Lecture notes: a helical minibinder on a phage-related protein

Target, a phage-related protein (the chain shown may be one domain of it): MAQTRQILEANDNVTDTLREAMSHVPPHLAAGVAQKFTALFEMYEEGHDWKVPAQCNVEGDLEARRKFYALKVKQVRCYGWYYRGNFVISHYIYKKQQKLSKADTRAVQENYRAWLQTIGEENE
Binder, the 64-residue starting design: MIAELERAARELGESPEGQARFAEVALDVQSEATKTGDRELFRAQVKVVKSVPGLDLDDDDDDD

The predicted pose of the binder on its target:
């Protein structure tokens, strides 16, 4: 049986991080950024893969042998990971510099570990 | 929610504030649809968002 493709949120704070990231987008670009994310989510749920590296790219390690990725629209990044055909959103940021900070990487890793507990991947 | 999004789409080209409001409403609707599993809401949101003309992001070669 084929798996459905969905965009999921790892936690209840994802929307707040999206709003924070979008607050840094110049207002005249905001509508286009929203359109682009909408298109990316629609295409993924329809069974189309994102282009690498233009739309999505590997950004770092969750742990040994597990990667996390970023969807990219202008300066906004949507970090997340794949799980059984779904893309699970960790959080959004507005990228002020090219290099991903250690704090940003650790935030993804912490969200991943917390998310694992919500789906029952770890006992207790 | 869709009526609010449609209004925001009509006001989009009037000001930068209109563009920011459209983005806010559109993404709030998208997030709500994802959280509740309401695929009809998501499809309606997509339809309105795709109908909006005049966006600068169709040019994807902006590397800055």
């Amino acid at each position: 049986m084929a798996q459905t493709r969905q965009i999921l949120e790892a936690n209840d704070n994802v929307t707040d991080t999206l709003r924070e990231a979008m607050s840094h987008v110049p207002p005249h670009l905001a509508a286009g950024v929203a359109q682009k994310f909408t298109a990316l989510f629609e295409m993924y749920e329809e069974g189309h893969d994102w282009k690498v590296p233009a739309q999505c790219n590997v950004e770092g390690d969750l742990e040994a042998r597990r990667k996390f990725y970023a969807l990219k629209v202008k300066q906004v990044r949507c970090y997340g990971w794949y799980y059984r055909g779904n893309f699970v959103i960790s959080h959004y940021i507005y990228k002020k510099q090219q290099k991903l900070s250690k704090a940003d990487t650790r935030a993804v890793q912490e969200n991943y570990r917390a998310w694992l507990q919500t789906i029952g991947e770890e006992n207790e | 929610m869709i009526a609010e999004l449609e209004r925001a789409a009509r006001e989009l080209g009037e000001s930068p504030e209109g563009q920011a409001r459209f983005a806010e409403v559109a993404l709030d609707v998208q997030s709500e649809a994802t959280k509740t599993g309401d695929r009809e809401l998501f499809r309606a949101q997509v339809k309105v968002v795709k109908s909006v003309p005049g966006l600068d992001l169709d040019d994807d070669d902006d590397d800055d």

The site on the target is mostly helical. One stretch runs from T15 through L18 and R19 to M22, and a second from P27 to T38, continuing to F41, E42 and E45. A strand adds I7, L8 and E9, and a loop adds K74. The surface is therefore mixed: nonpolar patches around L18, M22, A31, A34 and F41, with charged residues at the edges.

The binder meets it with helix 2, helix 3 and an acidic C-terminal tail. In helix 2, L27 sits against target L18, M22 and A34, D28 forms a salt bridge with R19, and S31 hydrogen-bonds to E9 and T15. In helix 3, V46 and V49 cover T38 and its neighbours, while R39 and K50 pair with E45 and E42. Both the structures and the outcomes below are computed, not measured, so experiments could turn out differently. Each design is compared with the template, the best design so far.

The first design is S31Y/T34W/L55Y. Following these changes, the target is predicted to be bound far worse than by the template, which stays as it was. In the template, S31 in helix 2 hydrogen-bonds to target E9 and T15, T34 only grazes I7 and E9, and L55, in the loop after helix 3, lies against A31, G32 and Q35. The variant yields no reliable predicted complex, so its new contacts cannot be read. Three bulky aromatic side chains at once may be more than this interface can hold, but the design cannot say which one matters.

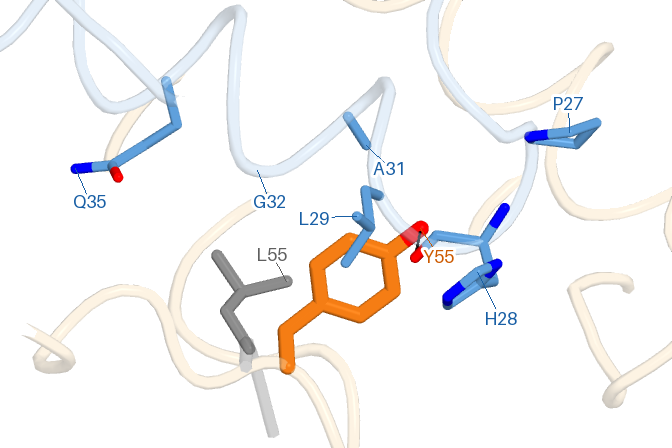
Close-up of L55Y, with the old side chain in gray, the new one in orange and target residues P27, H28, L29, A31, G32 and Q35 in blue. These views use one predicted model apiece and draw its polar contacts as dashes; the description keeps to bonds found in a majority of the models.

Next comes V49D/L55F. Owing to this pair, the predicted complex weakens greatly, and the template is kept. V49 in helix 3 rests on target Q35 and T38, and its backbone hydrogen-bonds to Q35; L55 has the loop contacts just described. Again no dependable pose emerges. A likely reason is that D49 puts a charge where a nonpolar side chain was in contact, though F55 may contribute too.

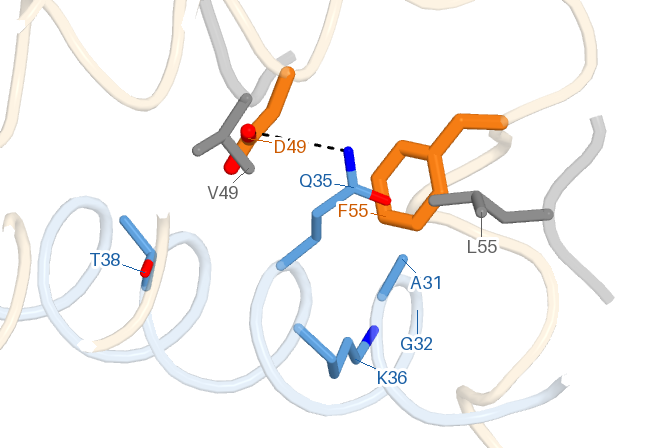
Close-up of L55F and V49D, with target residues A31, G32, Q35, K36 and T38.

It is P16I that is evaluated now, and the resulting binder is predicted to be about as tight as the template, which does not change. P16, in helix 2, touches target P27. I16 keeps that contact and adds H28. Both side chains are nonpolar, which probably explains why so little shifts.

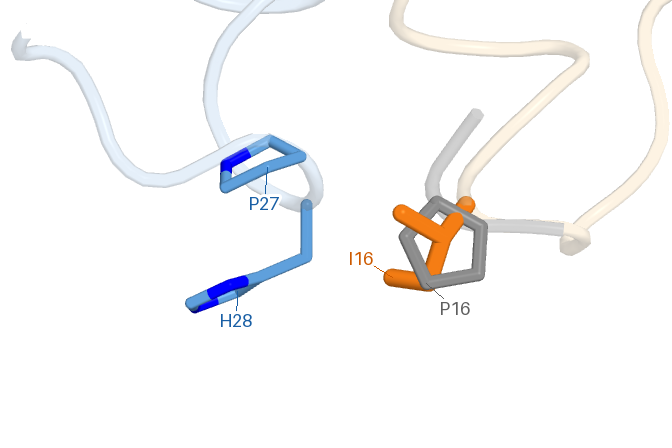
Close-up of P16I, with target residues P27 and H28.

Note the pair S31T/V46M: it is expected to weaken the complex with the target, so the template stands. T31 still touches target T15, but the hydrogen bonds of S31 to E9 and T15 are gone. M46, in helix 3, keeps the contacts of V46 with T38 and E42. Elsewhere, binder D64 gains a salt bridge with R77, while F42 loses its contact with E42. The lost hydrogen bonds may account for the drop, but the two changes are not separated.

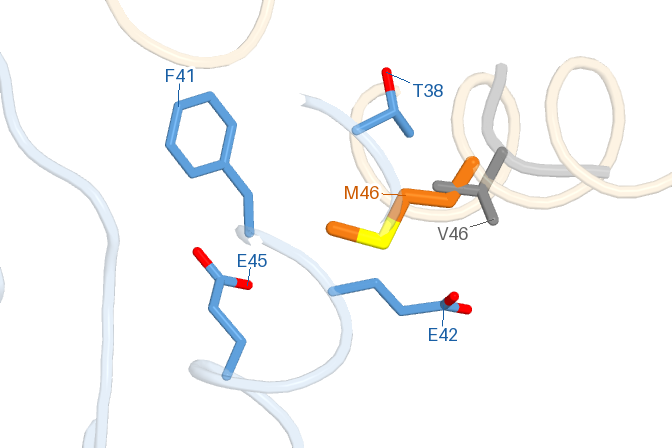
Close-up of V46M, with target residues T38, F41, E42 and E45.

The L12N design is predicted to bind the target about as well as the template, and is not carried forward. L12 is in a loop and makes only slight contact with target A31; N12 does the same. Binder A20 also comes to rest on P27. A position with so little contact probably has little to lose when its side chain turns polar.

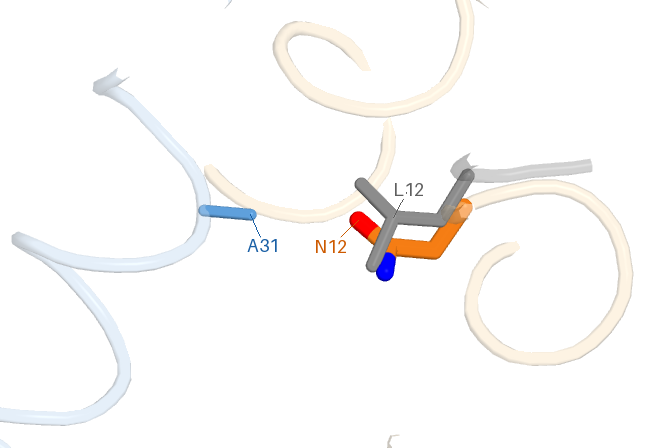
Close-up of L12N, with target residue A31.

Following V46N/V49S, both in helix 3, the target is predicted to be bound worse than by the template, which is retained. N46 stays against E42 and gains hydrogen bonds to Q35 and E42, but no longer lies on T38. S49 keeps Q35 but loses T38 and the backbone hydrogen bond to Q35. Binder Q30 and Q19 pick up new hydrogen bonds, while P16, Q19 and S31 each lose a contact. The count of hydrogen bonds alone would not foretell this result; the loss of nonpolar surface at two neighbouring positions may outweigh the gains.

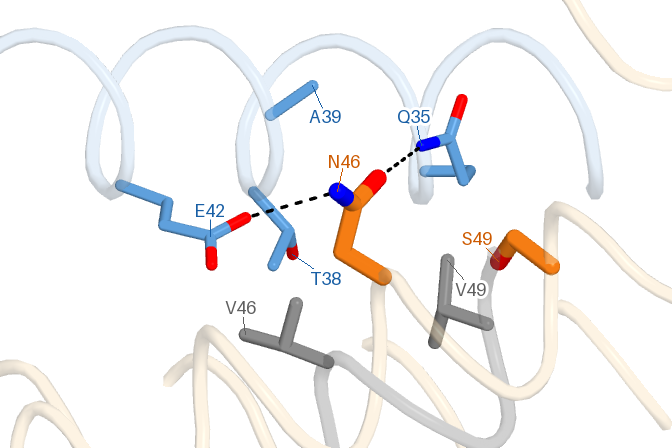
Close-up of V46N and V49S, with target residues Q35, T38, A39 and E42.

With L57N, the predicted complex stays about as strong as before, and the template remains. L57, in the C-terminal loop, spreads over target G32, V33, K36 and K74. N57 touches only G32, but its side chain also hydrogen-bonds to the G32 backbone, and binder P16 gains H28. The new hydrogen bond may offset the lost contacts.

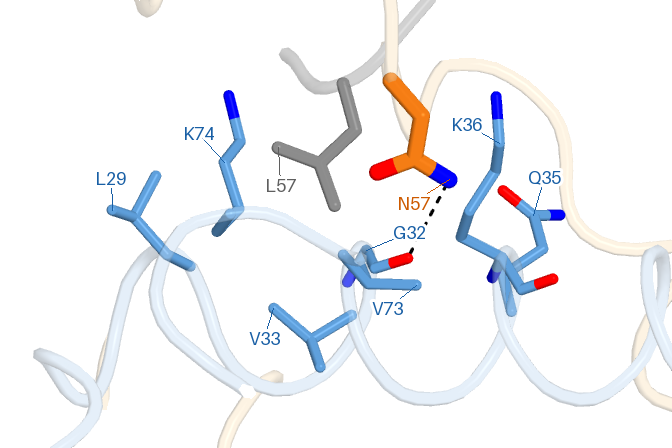
Close-up of L57N, with target residues L29, G32, V33, Q35, K36, V73 and K74.

It is K35N/Q45H/V49N that is evaluated here, and the resulting binder is predicted to be far looser than the template, which is kept. K35, in helix 2, contacts E9 and hydrogen-bonds to T15; Q45, in helix 3, hydrogen-bonds to T38; V49 covers Q35 and T38. No trustworthy pose is predicted for the variant. Another polar side chain at 49 may be part of the trouble, but three changes together leave the cause open.

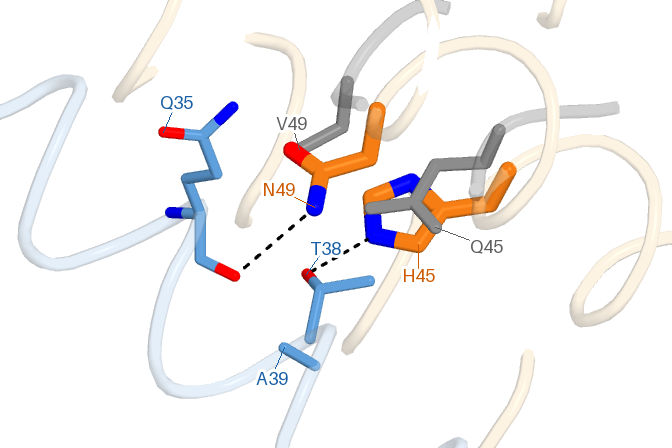
Close-up of V49N and Q45H, with target residues Q35, T38 and A39.

Note the trio A23G/T34I/L55V: it is expected to strengthen the complex with the target, and it becomes the new template. In helix 2, G23 gives up most of the contact A23 had with A30, whereas I34 now lies against I7, L8, E9 and F41, where T34 made only slight contact. In the loop, V55 keeps G32, and its backbone hydrogen-bonds to Q35. The backbone of P53 also bonds to Q35 as that of V49 lets go, A20 settles on P27, and Q30 loses its hydrogen bond to T38. The nonpolar surface added by I34 is a plausible source of the gain, though the trio is not taken apart.

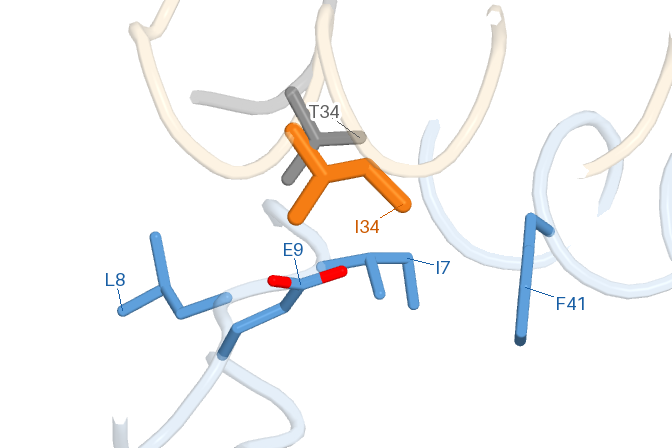
Close-up of T34I, with target residues I7, L8, E9 and F41.

The K35R design is predicted to bind the target about as well as the new template, which stays in place. In this template K35 only lightly touches E9, D12 and T15, and R35 lightly touches E9. The positive charge is preserved and the contact is slight either way, so a small effect is unsurprising.

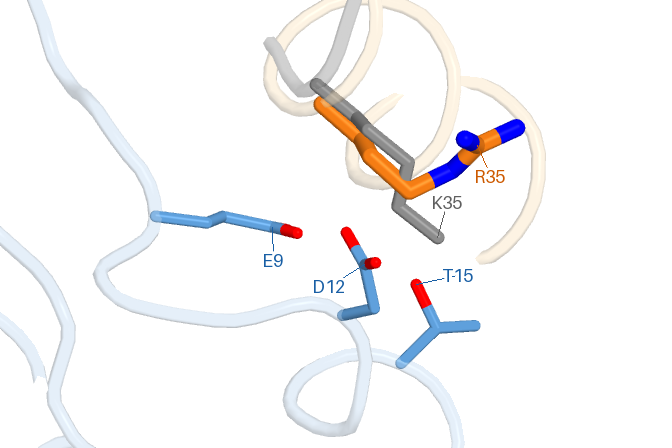
Close-up of K35R, with target residues E9, D12 and T15.

Following A20V/K35P, both in helix 2, the target is predicted to be bound far worse than by the template, which is unchanged. A20 rests on target P27, and K35 has the light contacts just noted. The variant has no reliable predicted pose. Proline tends to disrupt a helix, so P35 is a reasonable suspect, but V20 is not cleared.

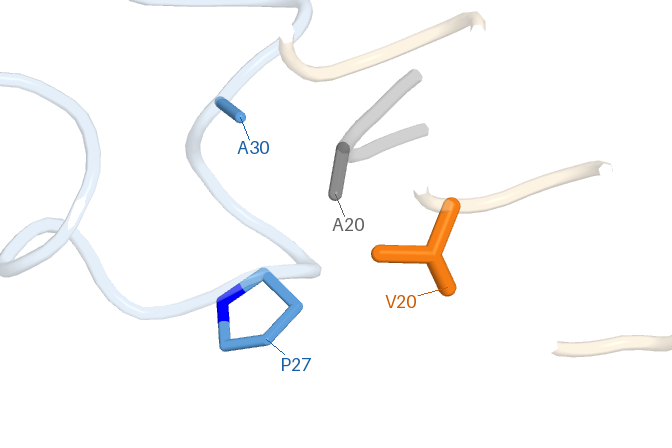
Close-up of A20V, the variant laid onto the earlier design's pose, with target residues P27 and A30.

Then E24H, also in helix 2. Owing to this single change, the predicted complex strengthens, and the design becomes the template. E24 has no lasting contact with the target. H24 lies against M22, and its side chain hydrogen-bonds to the M22 backbone; nearby, the backbones of A20 and P27 also bond. An idle side chain has apparently been given a partner.

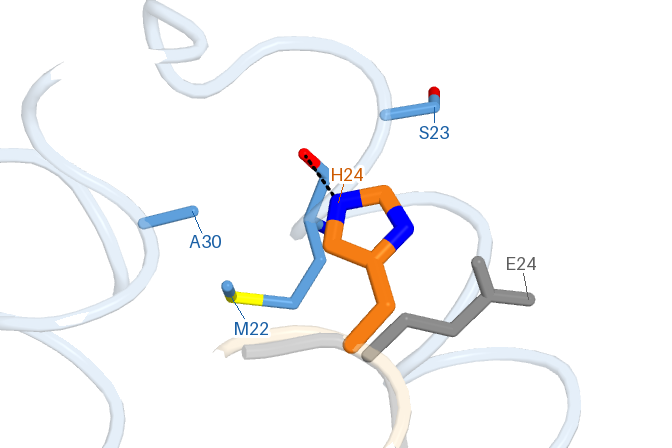
Close-up of E24H, with target residues M22, S23 and A30.

It is D28E that is evaluated next, and the resulting binder is predicted to be about as tight as the template, which stays. D28 in helix 2 holds target R19 by a salt bridge, and E28 does too. Binder L57 loses K74. Keeping the negative charge probably matters more here than side-chain length.

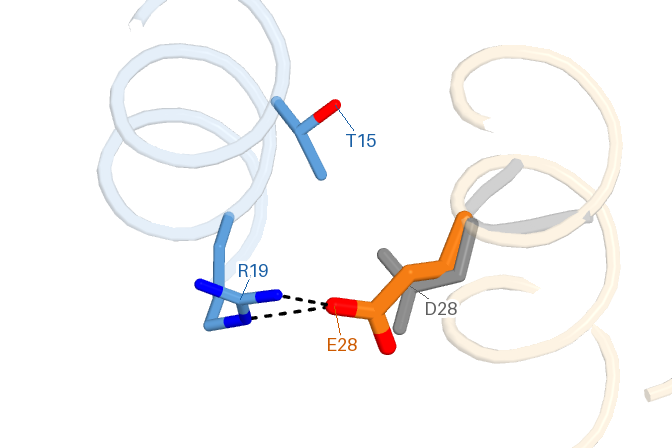
Close-up of D28E, with target residues T15 and R19.

Note G54P, in the loop after helix 3: it is expected to leave the complex with the target essentially unchanged, and the template stays. G54 and P54 alike only brush target Q35, while binder L57 gains L29. The loop seems to tolerate proline at this point.

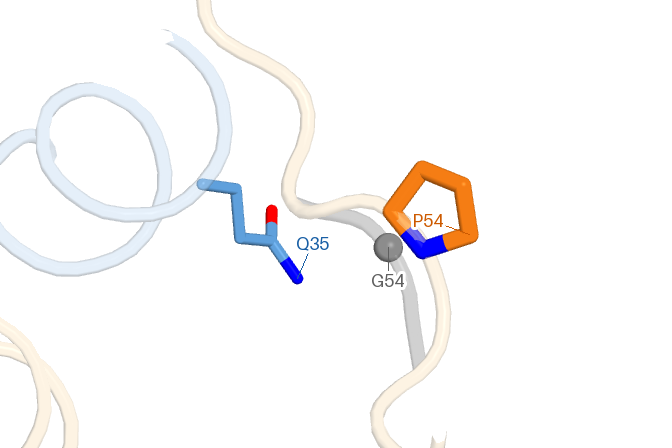
Close-up of G54P, with target residue Q35.

The Q30L/K35R design is predicted to bind the target more tightly than the template, and it takes over as the template. Both positions are in helix 2. L30 stays on F41, as Q30 did, and R35 again makes only light contact with E9. K35R made little difference by itself in an earlier, closely related template, so Q30L is the likelier source of the gain: a nonpolar side chain suits the aromatic ring of F41.

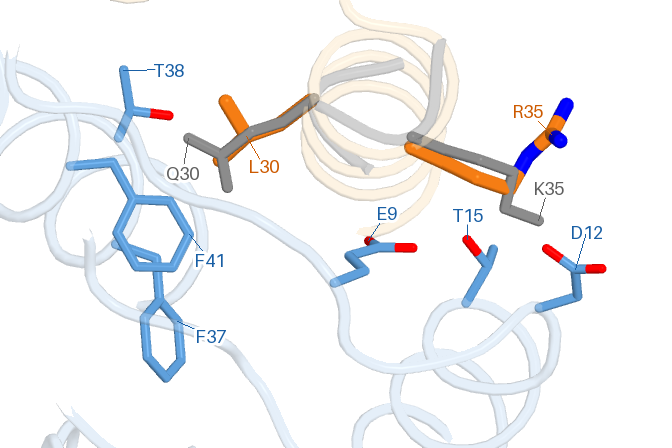
Close-up of Q30L and K35R, with target residues E9, D12, T15, F37, T38 and F41.

Following D59E, in the acidic tail, the target is predicted to be bound about as well as by the template, which is kept. D59 forms a salt bridge with K74, and E59 has no lasting contact. Binder D61 also pairs with K74 in the template, which may be why the loss costs little.

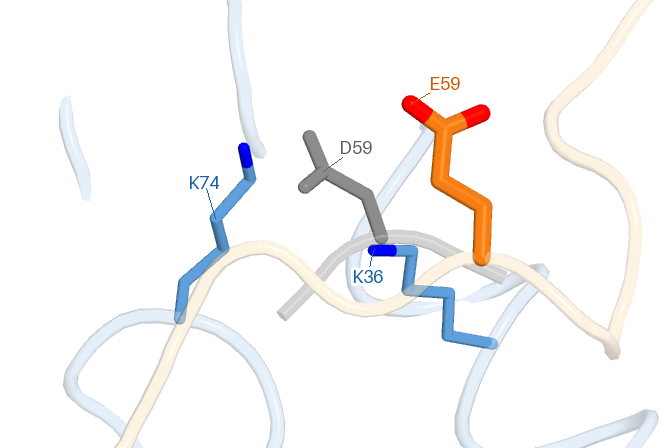
Close-up of D59E, with target residues K36 and K74.

The overall best is thus the design carrying A23G/T34I/L55V, E24H and Q30L/K35R, predicted to bind far better than the starting design.

Final design: MIAELERAARELGESPEGQARFGHVALDVLSEAIRTGDRELFRAQVKVVKSVPGVDLDDDDDDD

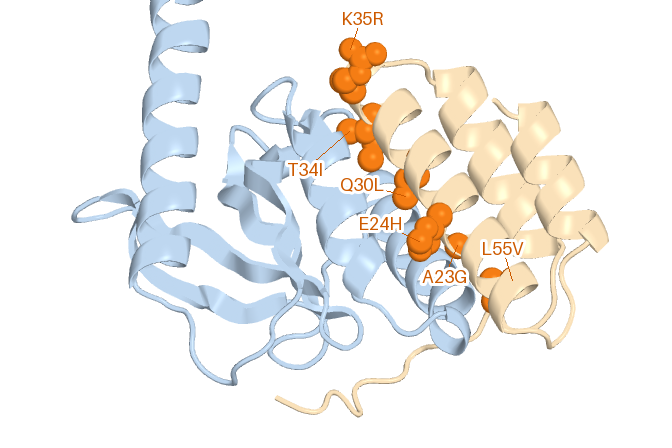
The whole final complex, target pale blue and binder pale orange, with the side chains that differ from the start as orange spheres.

What does this target want from a binder? The predictions favor a helix 2 with nonpolar side chains facing the nonpolar patches: L27 over L18, M22, A34 and F37, L30 on F41, and I34 across I7, L8 and F41. The case for L30 is fairly direct; that for I34 rests on a trio. H24 beside M22 is supported by a single change. Charge belongs at the edges, with an acid at 28 for R19, where aspartate and glutamate serve alike, and basic R39 and K50 facing E45 and E42, though those two are never varied.

In helix 3, the predictions favor keeping valine at 46 and 49, since every design that altered either fared worse, always in company with other changes. S31 likewise looks best left alone. At 55, valine sits in a better design and the larger aromatics in much poorer ones, so modest size seems the safer choice. Proline at 35 and valine at 20 are best avoided until tested apart. Positions 12, 16, 54, 57 and 59 each tolerate the one change tried there, which leaves them free for other needs.